A phenylalanine on a strand, lying beside a helix that carries a histidine and several alanines, marked this site on a DUF559 domain-containing protein from Sphingomonadaceae. The binder was a nanobody, and a script chose its mutations, applying each set to the best design so far, the template. All structures here were modelled, and every verdict on binding was computed from them, not measured.

Target sequence, possibly a single domain: MPTIRPTNPHARTLRREATDAERALWARVRNRQVDGHKIRFQATLGPYVVDFLCAGKGLAIELDGSQHGEEADRTRTAWLEGQGYRVVRFSNVDVLQNLDGVLEAIRHQLAALPDVHDSPSPNPLPQAGEGF

Starting nanobody: EVQLVESGGGLVQPGRSLTLSCAASGFTFSIDYMTWYRQAPGKQRELVAFIGGGRIYYADSVKGRFTISRDNAKNSIYLQMNSLRPEDTALYYCAALRLRGTTYISVYFYWGQGTQVTVSS

A model of the two together, with the target as the first chain:
Amino acid sequence: MPTIRPTNPHARTLRREATDAERALWARVRNRQVDGHKIRFQATLGPYVVDFLCAGKGLAIELDGSQHGEEADRTRTAWLEGQGYRVVRFSNVDVLQNLDGVLEAIRHQLAALPDVHDSPSPNPLPQAGEGF
Amino acid sequence: EVQLVESGGGLVQPGRSLTLSCAASGFTFSIDYMTWYRQAPGKQRELVAFIGGGRIYYADSVKGRFTISRDNAKNSIYLQMNSLRPEDTALYYCAALRLRGTTYISVYFYWGQGTQVTVSS
Repeated sequence: MPTIRPTNPHARTLRREATDAERALWARVRNRQVDGHKIRFQATLGPYVVDFLCAGKGLAIELDGSQHGEEADRTRTAWLEGQGYRVVRFSNVDVLQNLDGVLEAIRHQLAALPDVHDSPSPNPLPQAGEGF
Repeated sequence: EVQLVESGGGLVQPGRSLTLSCAASGFTFSIDYMTWYRQAPGKQRELVAFIGGGRIYYADSVKGRFTISRDNAKNSIYLQMNSLRPEDTALYYCAALRLRGTTYISVYFYWGQGTQVTVSS
């Protein structure tokens, strides 16, 4: 339950960097810009809101400094993985200072993951990601 | 110290084949993905193929015509390009991608200088 509003200059700087990182990554992944994959911003999955989600590949992407339970990251990851999602996390600094590298990592993760299904099922949950 | 050196580019006629090589040296750590990219004049960089994570990937534009392979003993990857077309004309370069960390992934990306492939019309 940390407040979003900073109480000192260092906290304000960290919040600005987090907002900038989210904006920078969203600008590059929205509108199917990454190999045609649909990536959603701040998508709800069960009790969690993930920063970026590709449901078609079962990939959840989280940025450091997210407002979503930093001390519970292990529990959050375990739940998402239990639902069949691959979870990758990047630091806000890495996003801001190495955006092209982060994008290529995301592209490789998406391409390495099997489609959520190759069957006629309209919306299966992700089942893959373990063969790597 | 880390180096990726591409070779095997050249000028070829449509329908012909080329094999590109990428030799990696100076790595004291494992690489997660070895990747071929290409960039044609005036176009964005395109991921062509990669090997890593237990998978091989091909872009739709090259699938069935190109084959990536890896020789781990030589720290090298290859791109066999068959049935070349004028639209395959580009600077081809390889890259190594290392993903490091347990809680948060740090991305390290290493590029080669590239080798030109020109398919004359």

Numbering runs sequentially along each chain, not by an antibody scheme, and mutations are always in the binder. Initially, CDR3 residues Y104, I105 and V107 gathered around target F90, while binder Y33, T35, F50 and L97 surrounded target H108.

The first variant combined T to S at position 35, R to W at 55, L to V at 97 and I to T at 105, and was predicted to bind far worse. It could not be placed reliably. Binder T35 and L97 had touched target H108, and I105 had covered target V88 and F90, so smaller or more polar replacements may have weakened both patches.

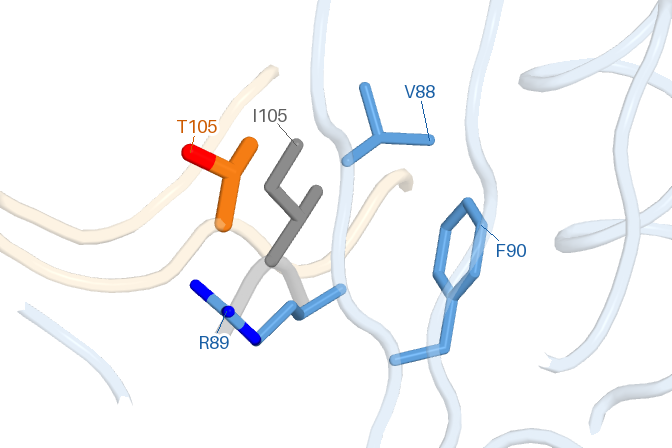
I to T at position 105, overlaid on the template pose near target V88, R89 and F90, with the old side chain gray, the new orange and target residues blue. The close-ups each come from a single predicted structure, whose polar contacts are dashed; only those that persist from model to model count as bonds in the text.

With S to G at position 30, T to G at 103 and V to I at 107, predicted binding was reduced. The pose was uncertain. Of the original residues, only V107 had been well engaged, against target F90, G101, V102 and A105, making it a suspect, though an unproven one.

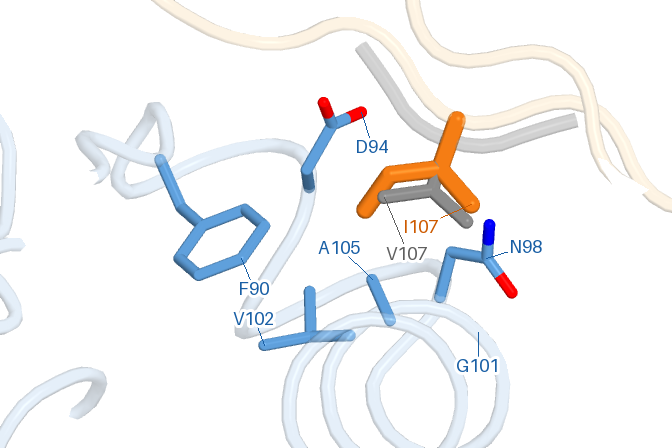
V to I at position 107, with target F90, G101, V102 and A105.

V to R at position 107, alone, came out far behind in the prediction. No dependable pose emerged, but a long, charged arginine probably suited valine's largely nonpolar pocket poorly. It may also have disturbed this position's backbone hydrogen bonds to target D94 and N98.

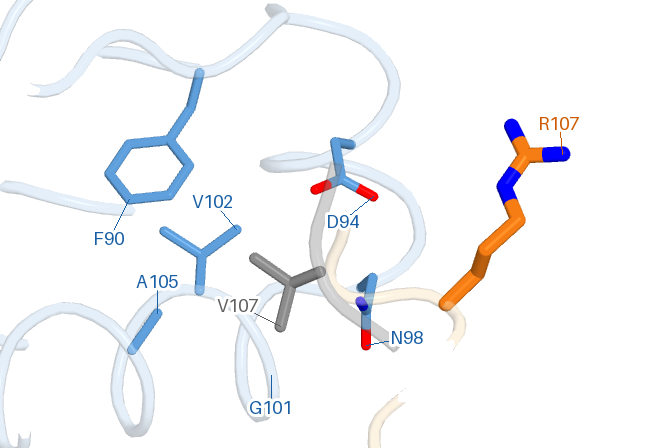
V to R at position 107, overlaid on the template pose among target F90, D94, N98 and V102.

A variant carrying R to S at position 55, T to Q at 103 and I to V at 105 was predicted to bind better. Where T103 had grazed target R89, the longer glutamine hydrogen-bonded to target D73. V105 gave up target V88 but kept the packing on F90 and the backbone pairing with R89, while S55 only brushed target A112. The new hydrogen bond plausibly helped, though it was not isolated. All three mutations entered the template.

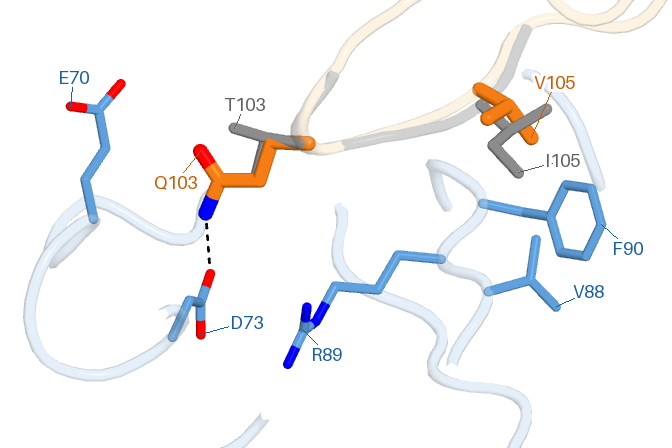
I to V at position 105 and T to Q at 103, with target D73, R89 and F90.

Y to E at position 57 greatly reduced predicted binding. The tyrosine had rested on target A111, and the variant had no trustworthy pose. A carboxylate was presumably a poor substitute for a ring covering an alanine methyl group.

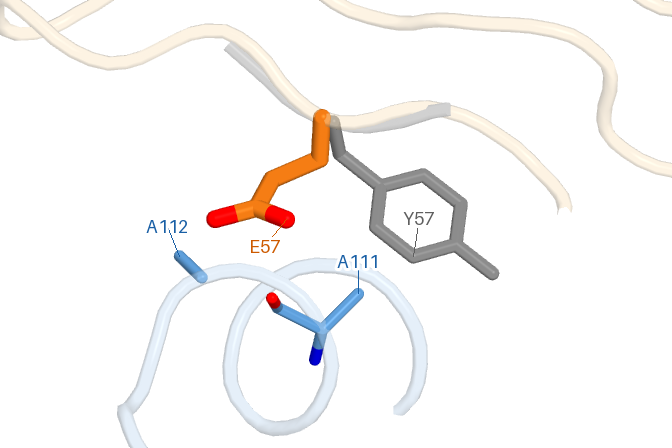
Y to E at position 57, overlaid on the template pose beside target A111 and A112.

Next, S to R at position 55, Q to G at 103, and V to I at both 105 and 107 came out far behind in the prediction. The new contacts were unresolved, but glycine could not have kept glutamine's side-chain bond to target D73, and I107 may have crowded its pocket.

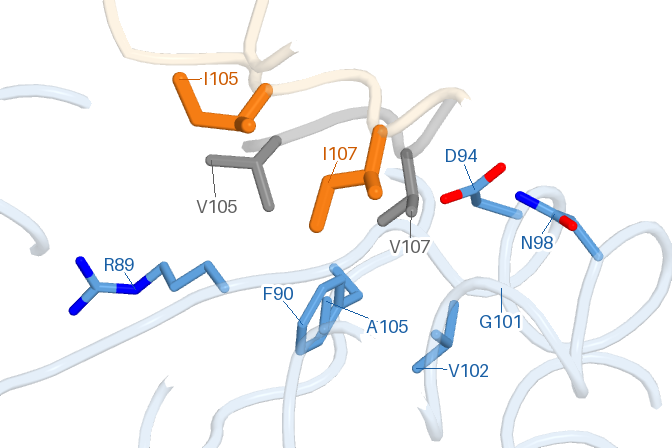
V to I at positions 107 and 105, overlaid on the template pose near target R89, F90 and V102.

Predicted binding fell sharply with F to G at position 50, S to H at 106 and F to W at 109. No reliable arrangement was found. Glycine removed a ring that had spanned target H108, A111 and A112, while the other mutations added bulk near target D94, G101 and E104. Either could have hurt.

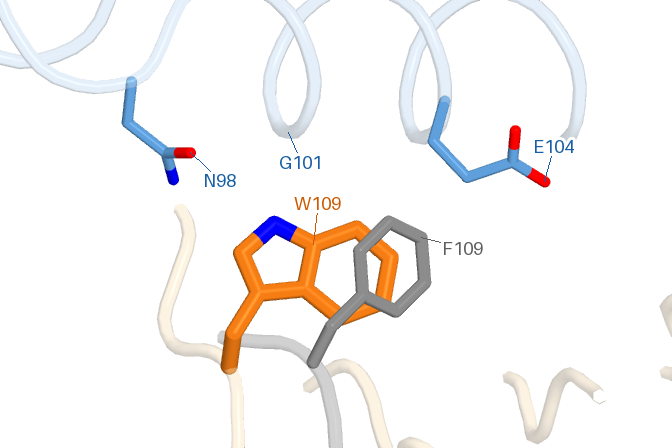
F to W at position 109, with target N98, G101 and E104.

F to I at position 109, by itself, improved predicted binding. Phenylalanine had touched target G101 and E104, and isoleucine kept only E104. However, binder L97 now reached target E104 and binder L99 reached target A105, suggesting that the smaller side chain let its neighbours settle against the helix. This variant became the template.

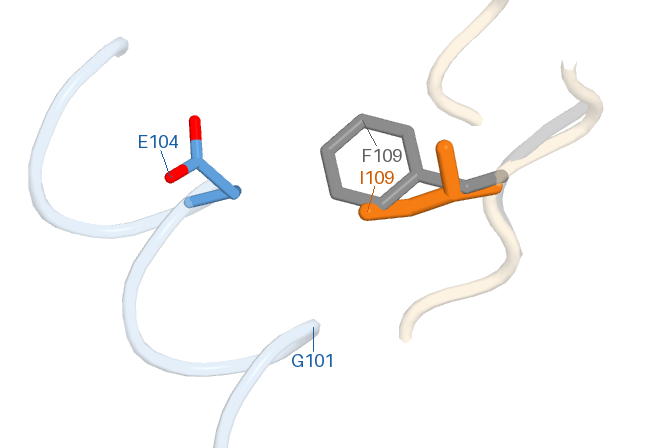
F to I at position 109, with target G101 and E104.

The variant with F to W at position 50 was predicted to bind far worse. Its placement was uncertain, but the larger indole may not have fitted where phenylalanine had lain across target H108, A111 and A112.

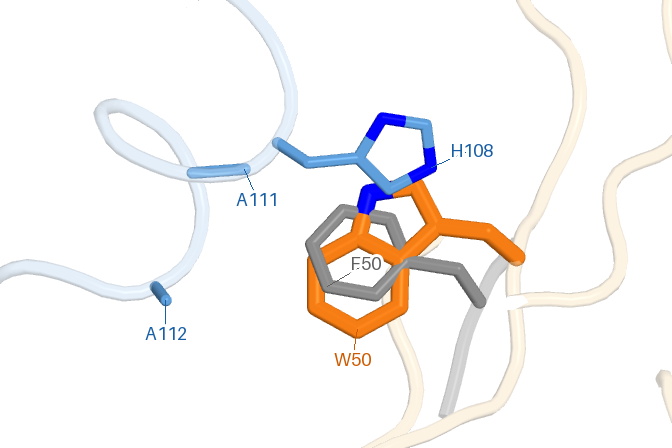
F to W at position 50, with target H108, A111 and A112.

Combining S to G at position 55, Y to F at 57, S to R at 106 and V to K at 107 strongly reduced predicted binding and left no credible pose. Lysine, like arginine earlier, put charge at the position facing target F90 and V102. Binder S55 had also been hydrogen-bonded to the backbone of target A112 in this template, so several losses were possible.

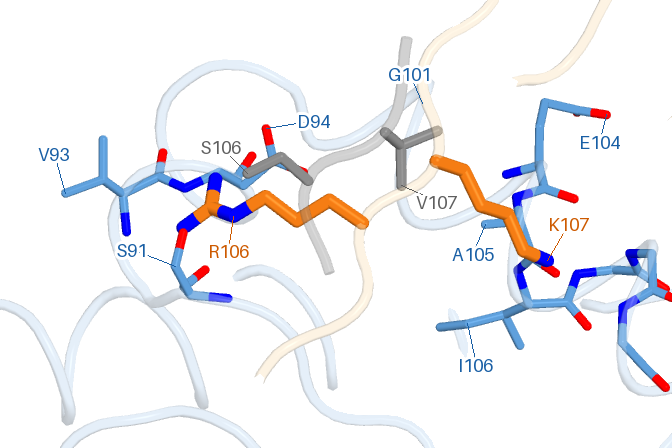
V to K at position 107 and S to R at 106, overlaid on the template pose near target D94, G101 and A105.

Y to R at position 57, Y to V at 104 and S to V at 106 together came out far behind in the prediction. R57 still touched target A111, V104 retained target D64, R89 and F90 and added S91, and position 106 still skimmed target D94. Those contacts explained little, but binder F50 and S55 both lost target A112, hinting that CDR2 had loosened.

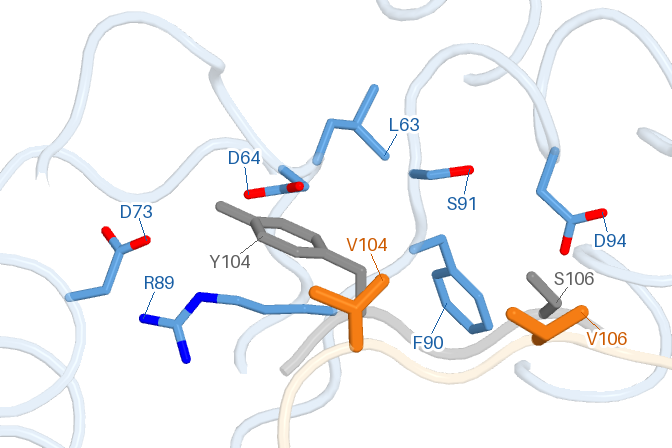
Y to V at position 104 and S to V at 106, with target D64, R89, F90 and D94.

The combination of F to D at position 29, L to M at 99, R to S at 100 and T to R at 102 came out ahead in the prediction. Leucine had touched only target A105, whereas flexible methionine reached F90 too, linking helix and strand. R102 formed a salt bridge with target E70 where threonine had made no lasting contact, and binder L97 gained target A105. Positions 29 and 100 stayed off the interface, so M99 and R102 were the likelier contributors. All four mutations were carried forward.

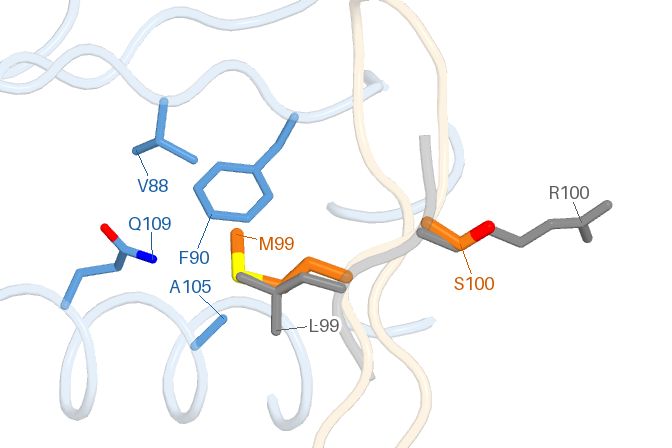
L to M at position 99 and R to S at 100, with target V88, F90, A105 and Q109.

Predicted binding was much reduced by Y to S at position 33, S to E at 55 and L to Q at 97. The complex could not be modelled with confidence. Y33 had covered target H108 and hydrogen-bonded to Q109, and L97 had lain against target E104, A105 and H108, so the replacements probably stripped nonpolar cover from the helix.

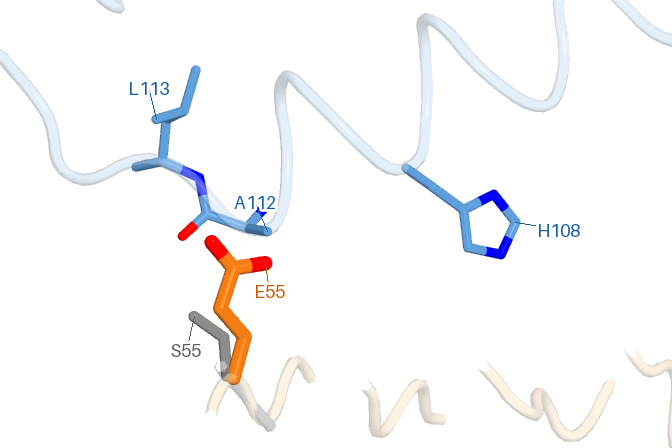
S to E at position 55, overlaid on the template pose near target H108, A112 and L113.

A variant with L to W at position 97, Q to N at 103 and V to H at 105 was predicted to bind far worse. Without a firm pose, the reasons were conjecture: tryptophan may have crowded the helix, asparagine fallen short of target D73, or histidine disrupted the backbone pairing with target R89 and S91.

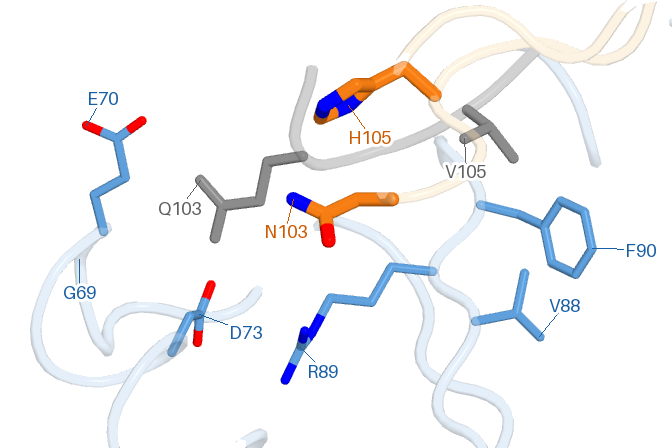
V to H at position 105 and Q to N at 103, overlaid on the template pose near target D73, R89 and F90.

T to D at position 35, Y to L at 57, Q to S at 103 and S to T at 106 greatly reduced predicted binding. The original residues had contacted target H108, A111, E70 with D73, and D94, respectively. With such scattered changes and a doubtful pose, no single cause stood out.

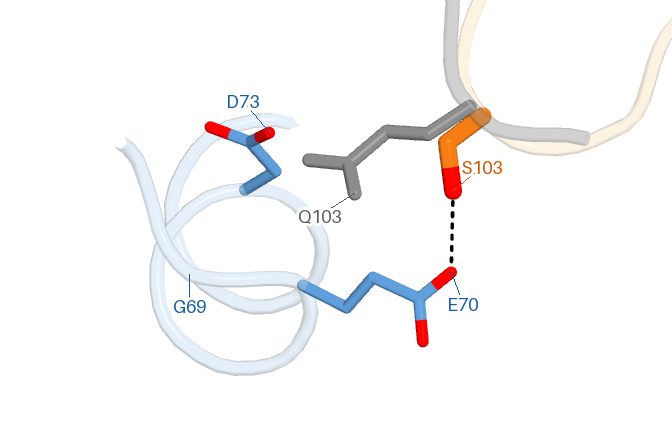
Q to S at position 103, with target G69, E70 and D73.

Then came Q to G at position 103, V to I at both 105 and 107, and I to F at 109, which fell far behind in the prediction. G103 lost target E70 and D73, I105 lost the backbone bond to target S91, and I107 lost those to target D94 and N98. Although F109 added target H108, binder R102 lost its salt bridge and M99 left target F90, suggesting a loosening across CDR3.

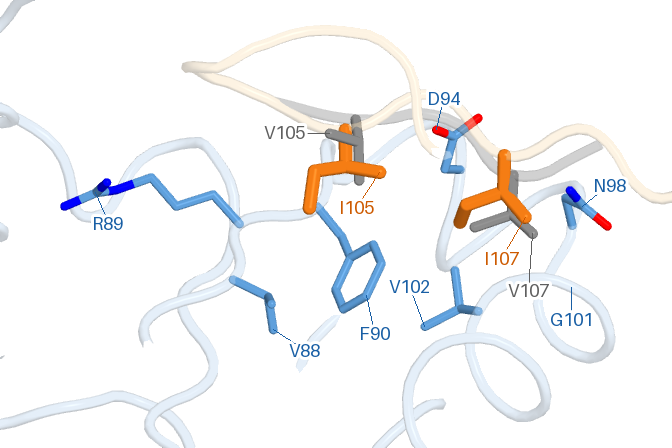
V to I at positions 107 and 105, with target R89, F90, D94 and N98.

With S to K at position 55 and V to I at both 105 and 107, the nanobody was predicted to bind far worse. K55 still touched target A112 but without the hydrogen bond. Both isoleucines packed against target F90, yet the backbone bonds to target S91 and D94 disappeared, as did binder M99's contact with F90. The extra bulk may have held the loop away from the strand.

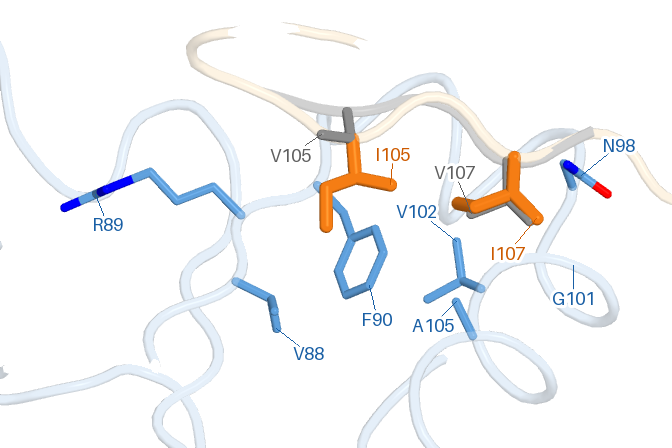
V to I at positions 107 and 105, with target V88, F90, V102 and A105.

For T to D at position 35, S to G at 55 and I to L at 109, predicted binding was greatly reduced. D35 kept the hydrogen bond to target H108 but sat near target E104, where like charges probably repelled. G55 let go of target A112, and L109 traded target E104 for a glancing touch on G101. The pose shifted, and binder F50, M99 and R102 lost target A112, F90 and E70, respectively.

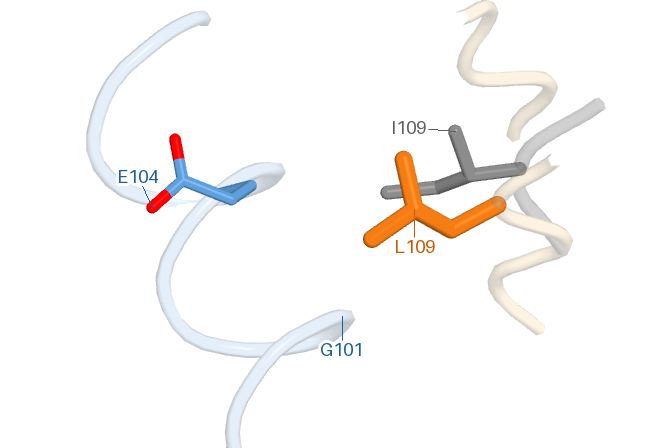
I to L at position 109, with target G101 and E104.

The best design overall carried F to D at position 29, R to S at 55, L to M at 99, R to S at 100, T to R at 102, T to Q at 103, I to V at 105 and F to I at 109. It was predicted to bind far better than the start, with a confidently modelled interface.

Final nanobody: EVQLVESGGGLVQPGRSLTLSCAASGFTDSIDYMTWYRQAPGKQRELVAFIGGGSIYYADSVKGRFTISRDNAKNSIYLQMNSLRPEDTALYYCAALRMSGRQYVSVYIYWGQGTQVTVSS

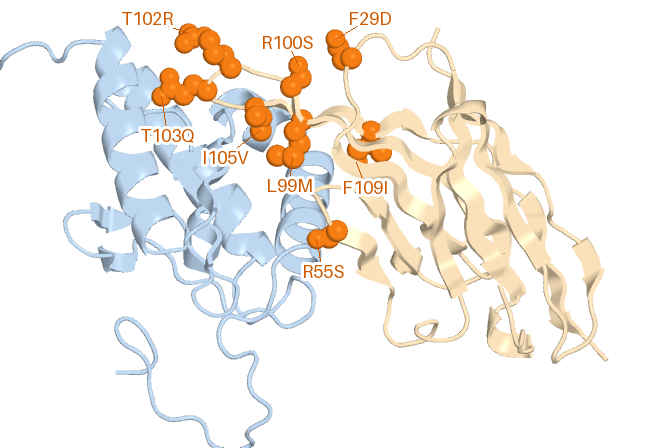
The whole final complex, with the target pale blue, the binder pale orange and side chains that differ from the start as orange spheres.

On this target, the predictions favored a CDR3 lying close along the F90 strand, with compact valines at binder positions 105 and 107 making backbone hydrogen bonds, and Y104 and a flexible, nonpolar M99 packed alongside. Long side chains that donate hydrogen bonds, R102 and Q103, suited the acidic target E70 and D73, though each arrived with other mutations. Along the target helix from E104 to A112, the favored binder kept aromatic Y33, Y37, F50 and Y57, aliphatic L97 and I109, and small hydroxyl-bearing T35 and S55. The clearest things to avoid, by prediction, were positive charge at 107, glutamate at 57 and tryptophan at 50. Isoleucine at 107, glycine at 103 and aspartate at 35 also looked unfavorable, but were seen only in combinations.